An exposed strand edge poses a mixed chemical problem: its backbone needs hydrogen-bond partners, while the side chains along it range from oily to charged. The site on this Halobacterial output domain-containing protein from Halonotius presented two such edges. Every structure and effect described here was computed, with no experimental confirmation.

Target sequence: MTAEIQLTDWEAVTTELQRFGTTGEVDTRDDSIRVTFGSAYIEVTKQGSISTGMPLHEIEHDGDVSLIVDHENNSISIHTDELSYTFRRP

Starting minibinder: GSTRLRLFGADSDYAYAEAEQIGPDRVRLTLRAYDPDDPDREIASETIIVDPATGRLTVDADAFDLQ

Folding the sequences together gives this model.
């Protein structure tokens, strides 16, 4: 199932990222949620920031964005004018 | 909104960054890291696609088990 989620809908963000991260590590805090699979992570804050990275890079994005969570294709993606980022779990 | 990219290890003895033009508006930036105890053993490889005219970034971050 594919879900498009606004970062302002924090309950949806936490629900879908917890579900996405069931095969990895999930660190849920009051104002952030971080999902980690071995070499890679994605972290979203209630304040509207996204951080994602691997051992050799990190991207940080602030501003209006939606997450596209695709549980069937094992991916979370972000698309803005400056960035197309797809995070795939193993 | 704002987007920031940070690269790790591009100038270290055990990590390298290489750029290759792969199309008219596509540069592949490849980041590689090697085991400091075994320089022939690649331990990380990551790819970022850059449009050099605009700076737009495209990344597919395929997670894998760390070795």

The 67-residue binder paired its first strand with target L56 through D62, and its fifth strand and following loop with target E82 through R88. Its third and fourth strands supplied side chains around target M54 through H57. Each mutant altered the binder and was compared with the baseline, the best design up to that point.

As far as predicted binding went, R4L+E46F was detrimental. Binder E46 had rested against target M54, P55 and L56, hydrogen bonding to the L56 and H57 backbone and the H57 side chain. Phenylalanine merely leaned on H57. Position 4 kept its backbone pairing with target E60, so the lost hydrogen bonds were the likelier cause, though neither mutation was isolated.

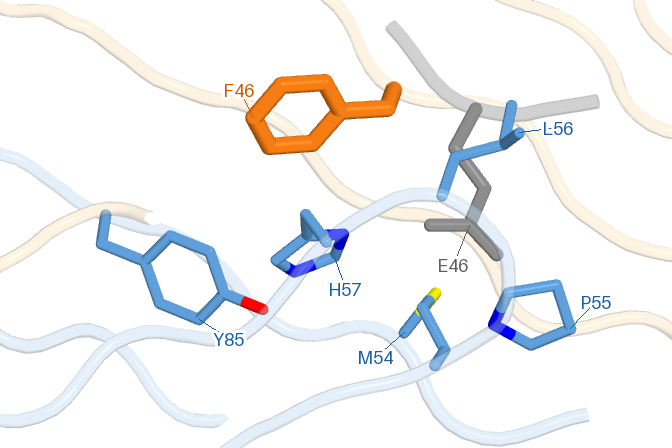
E46F is shown near target M54 through H57, with the old side chain gray, the new one orange and target residues blue. In every panel, a dashed line is a polar contact in that particular model; only those that persist from model to model count as bonds in the text.

A63Y pushed predicted binding downward. Alanine had nestled against target F37 and P90 while pairing with the R88 backbone. Tyrosine lay against target R89 and P90 without that pairing, suggesting that the ring did not fit where the methyl group had.

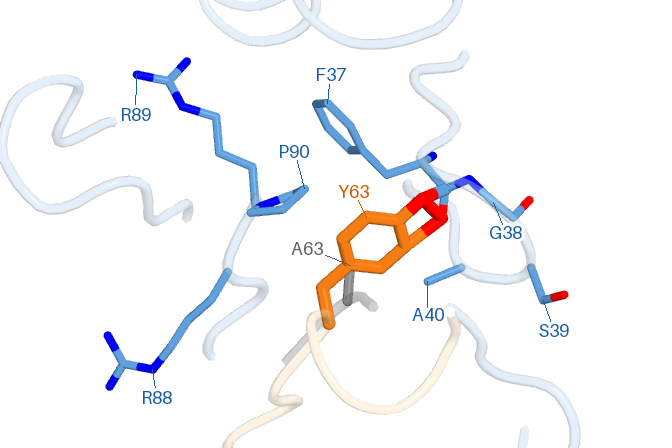
A63Y is shown among target F37, R88, R89 and P90.

When R4Q+A44V was applied, modelled binding persisted about unchanged, so the baseline stood. Glutamine preserved the backbone bond to target E60, and valine added target P55 to alanine's contact with L56. Elsewhere, binder A63 lost its contact with target P90.

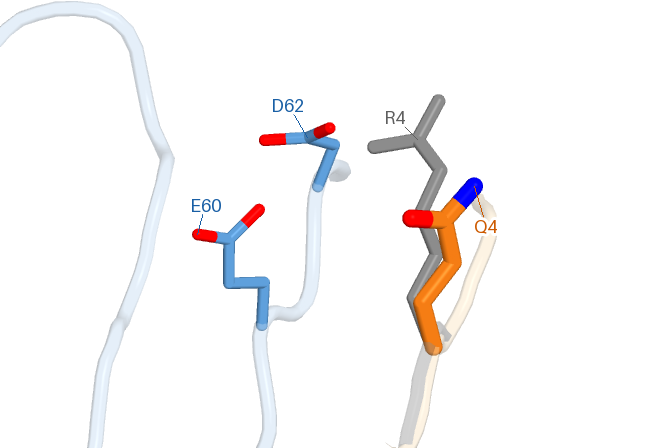
R4Q is shown beside target E60 and D62.

T3N+R4K neither helped nor hurt computed binding appreciably, and was set aside. Threonine had hydrogen bonded to target H61 and touched L83, whereas asparagine engaged target E82, perhaps an even trade. Lysine retained the backbone pairing with target E60.

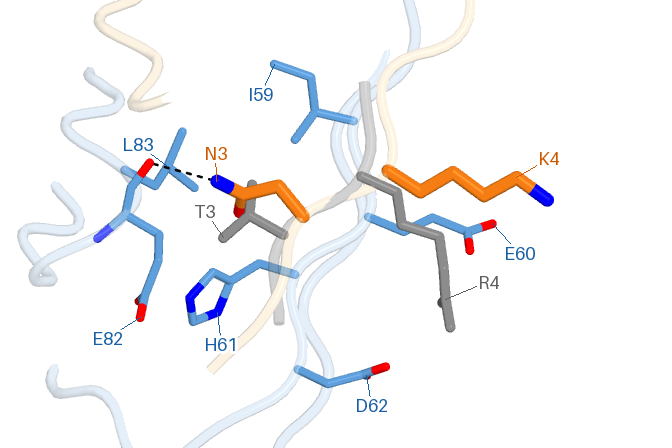
T3N+R4K is shown with target E60, H61, E82 and L83.

The A63D+F64D mutant's predicted affinity decreased sharply. Neither aspartate held a stable contact, so alanine's grip on target F37, R88 and P90 vanished, as did phenylalanine's slight touch on F37. The binder's fifth strand also found backbone partners farther along the target, suggesting that the added charges had shifted its register.

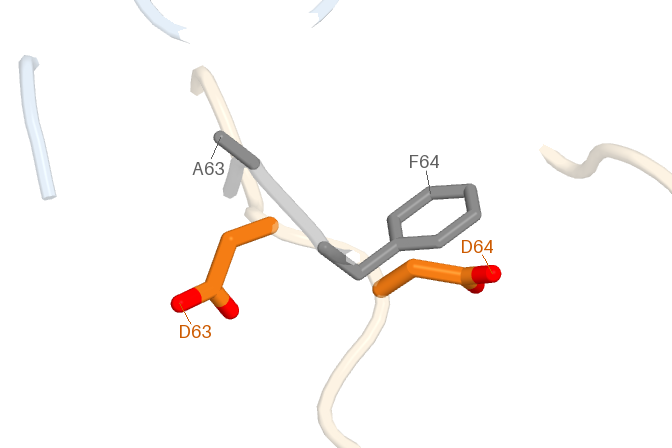
A63D+F64D is shown with the old binder laid onto the new pose and no target residue near enough to draw.

For expected binding, E46F+V59F was severely detrimental. No reliable bound arrangement emerged, leaving no new contacts to interpret. The mutant gave up glutamate's hydrogen bonds to target L56 and H57 and put a ring where valine had met target Y85, which may have added crowding.

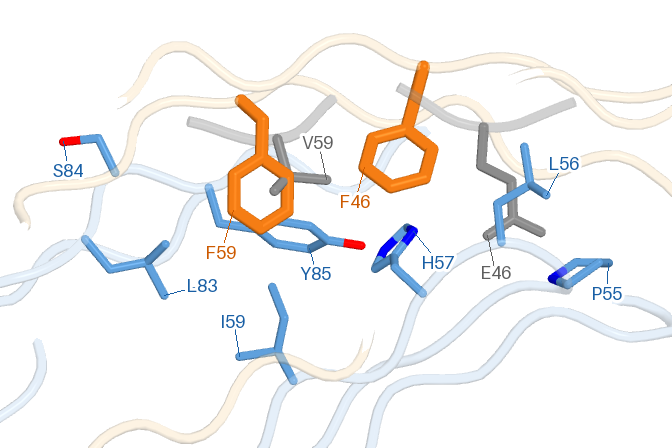
E46F+V59F is shown near target L56, H57, I59 and Y85.

L57Y+F64S moved modelled binding downward. Tyrosine kept leucine's backbone bonds to target E82 and S84, while position 64 exchanged a glancing contact with target F37 for packing against P90. These contacts did not explain the decline.

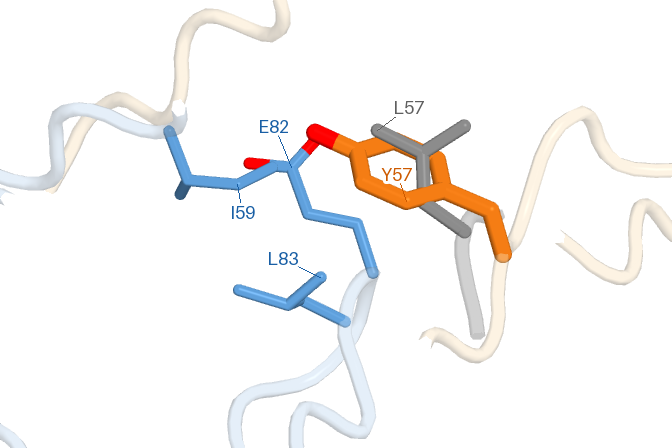
L57Y is shown beside target I59, E82 and L83.

With R4K+F8L, predicted binding strengthened, and this mutant became the baseline. Leucine kept phenylalanine's backbone bond to target L56 and its packing along L56 through E58, and also reached P55. Elsewhere, binder L66 gained target A40 and M54. Lysine paired with target E60 as arginine had, so a better fit at position 8 was plausible but unproven.

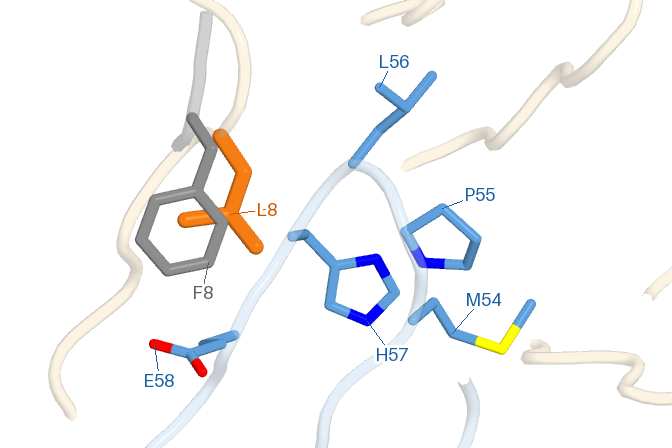
F8L is shown against target M54 through E58.

L31M+A63T hurt computed binding. Methionine added target H57 to leucine's contact with L56, but threonine lost alanine's backbone bond to target R88 and its contact with P90, only grazing M54. Binder L66 also lost packing. As with tyrosine, extra size at position 63 may have been responsible.

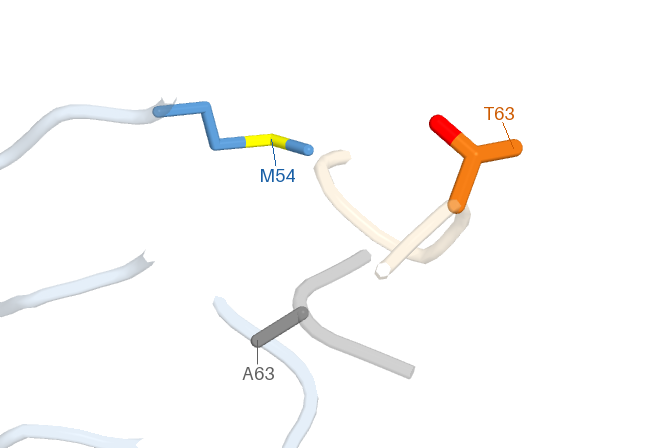
A63T is shown near target M54, with the old binder laid onto the new pose.

The D62Q mutant's predicted affinity increased, and the mutation joined the baseline. By this stage the aspartate had only brushed target M54 and R88, whereas glutamine hydrogen bonded to the target R89 backbone. Its longer reach and its amide, which can donate hydrogen bonds, probably suited the end of this strand.

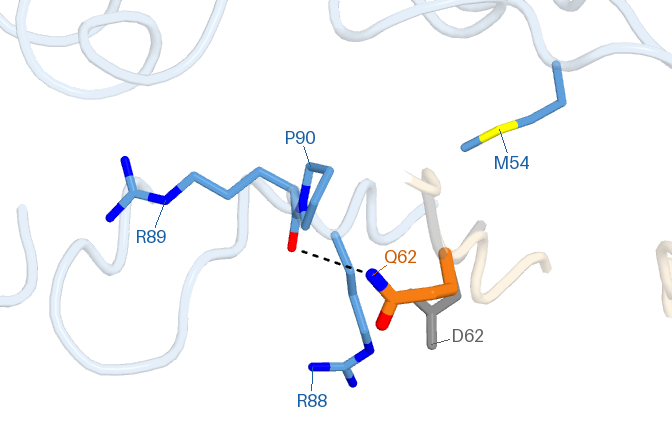
D62Q is shown with target M54, R88, R89 and P90.

In terms of modelled binding, D60N was essentially neutral and was not kept. Aspartate had formed a salt bridge with target R88, while asparagine only skimmed target T86. The bridge apparently contributed little, as often happens when water competes for the charges.

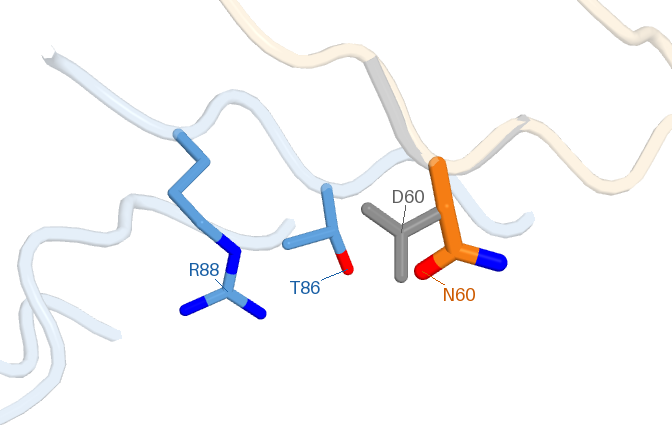
D60N is shown beside target T86 and R88.

E46H sent predicted binding downward. Histidine still touched target L56 and H57 but lost glutamate's hydrogen bonds to them and its packing with M54 and P55. This single mutation showed that binder E46 mattered in its own right, probably because a carboxylate can accept several hydrogen bonds at once.

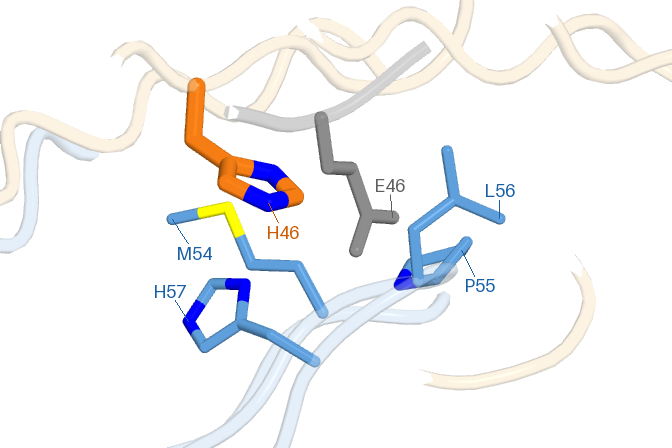
E46H is shown against target M54 through H57.

When L7I+E46N was applied, computed binding weakened greatly. Asparagine retained a hydrogen bond to target H57, but lost glutamate's bonds to the L56 and H57 backbone along with its packing. Position 7 hardly met the target in either form. The shorter, neutral residue at 46 was the natural suspect, although isoleucine could have disturbed the binder's own strand.

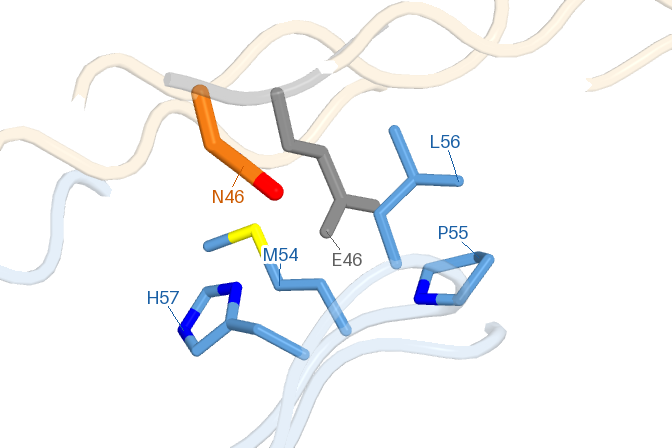
E46N is shown near target M54 through H57.

Binding was modelled for L31Y+E46Y, and the pair hurt it. Binder Y46 packed against target L56 and H57 and bonded to the L56 backbone, but lacked glutamate's hydrogen bonds to H57. Binder Y31 scarcely reached target L56, where leucine had rested. Either loss could have contributed.

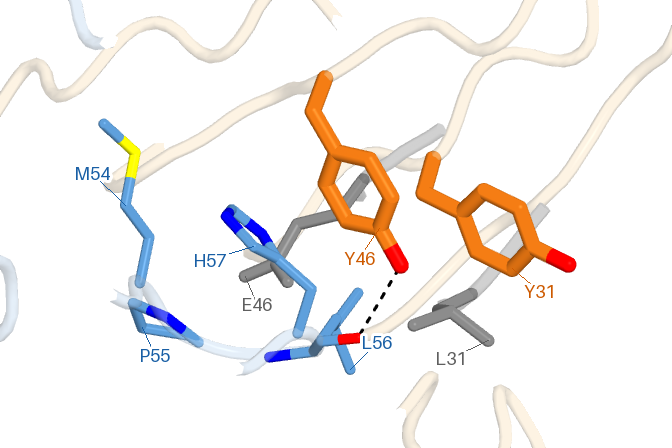
L31Y+E46Y is shown with target M54 through H57.

The L5M+D60S mutant's expected affinity decreased. Methionine met target I59 as leucine had, and serine replaced aspartate's salt bridge and packing with a hydrogen bond to target R88. Since D60N had shed that bridge without clear cost, the contacts left this result unexplained.

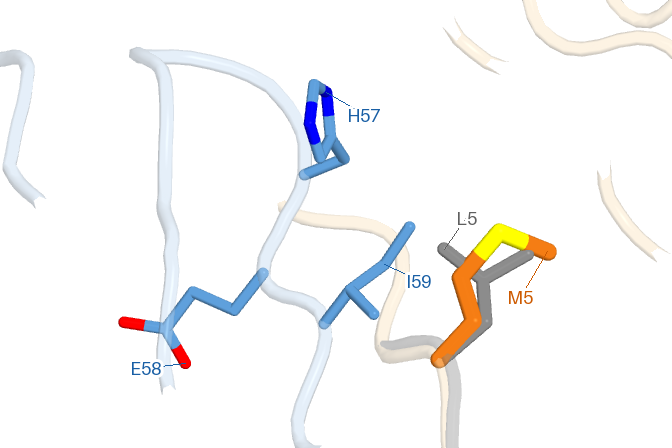
L5M is shown beside target H57, E58 and I59.

For predicted binding, S2R+V59I was beneficial, and both mutations entered the baseline. Isoleucine kept valine's backbone bonds to target S84 and T86 and its contact with Y85, while also reaching target I59. Arginine kept the pairing with target D62 but lost serine's backbone bonds to target H61 and E82. Fuller hydrophobic packing was a reasonable explanation, though the mutations were not tested apart.

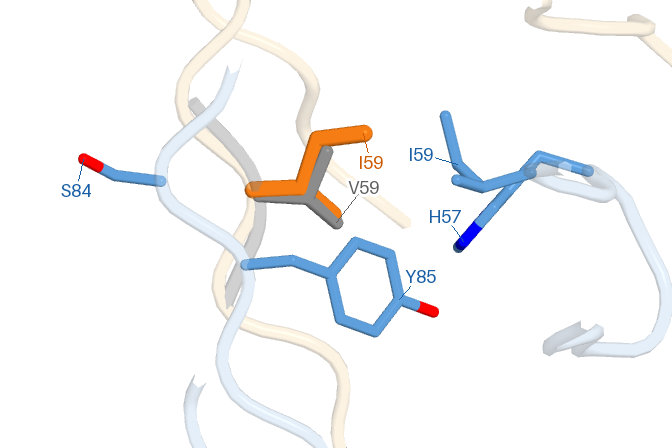
V59I is shown among target H57, I59, S84 and Y85.

Basically, K4R moved computed binding nowhere, and lysine stayed. Arginine added a salt bridge to target E60 on top of the existing backbone pairing, without evident benefit. This reversal also suggested that F8L had driven the earlier gain from R4K+F8L.

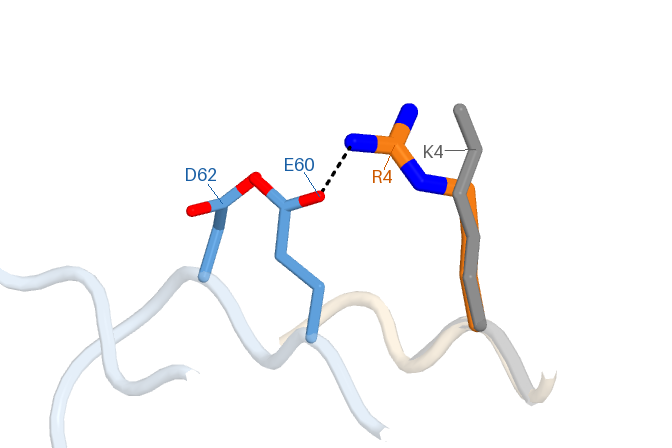
K4R is shown beside target E60 and D62.

The best design overall carried S2R+R4K+F8L+V59I+D62Q. It was predicted to bind far better than the starting design, through a confidently modelled interface.

Final sequence: GRTKLRLLGADSDYAYAEAEQIGPDRVRLTLRAYDPDDPDREIASETIIVDPATGRLTIDAQAFDLQ

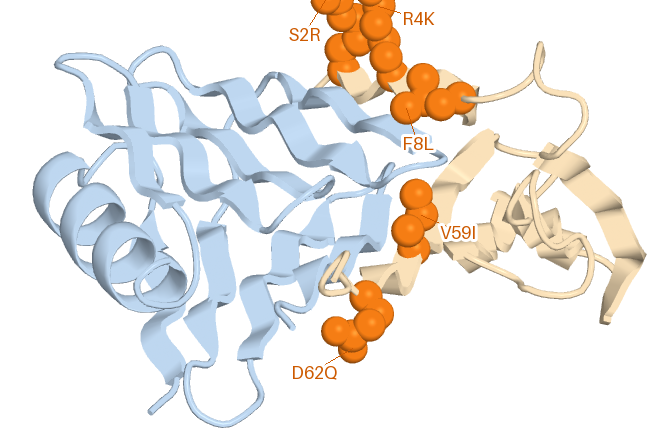
The whole final complex is shown with the target pale blue, the binder pale orange and side chains that differ from the start as orange spheres.

The predictions favored a binder that paired with both target edges, through binder positions 2, 4, 6 and 8 on one side and 57, 59, 61 and 63 on the other. They favored glutamate at binder position 46, bonded to target L56 and H57, and alanine at 63, paired with target R88; every mutant that replaced either fared worse. Moderate aliphatic side chains suited the hydrophobic surface, with binder L8 against target P55 and L56 and binder I59 against target I59 and Y85, although each arrived with another mutation. Glutamine at binder position 62 was preferred to aspartate and reached the target backbone.

Binder position 4 tolerated several polar residues, and salt bridges from positions 4 and 60 made little predicted difference. The changes to avoid were larger or charged residues at 63 and loss of the glutamate at 46, followed, on the weaker evidence of paired mutations, by aromatic rings at 31, 57 and 59.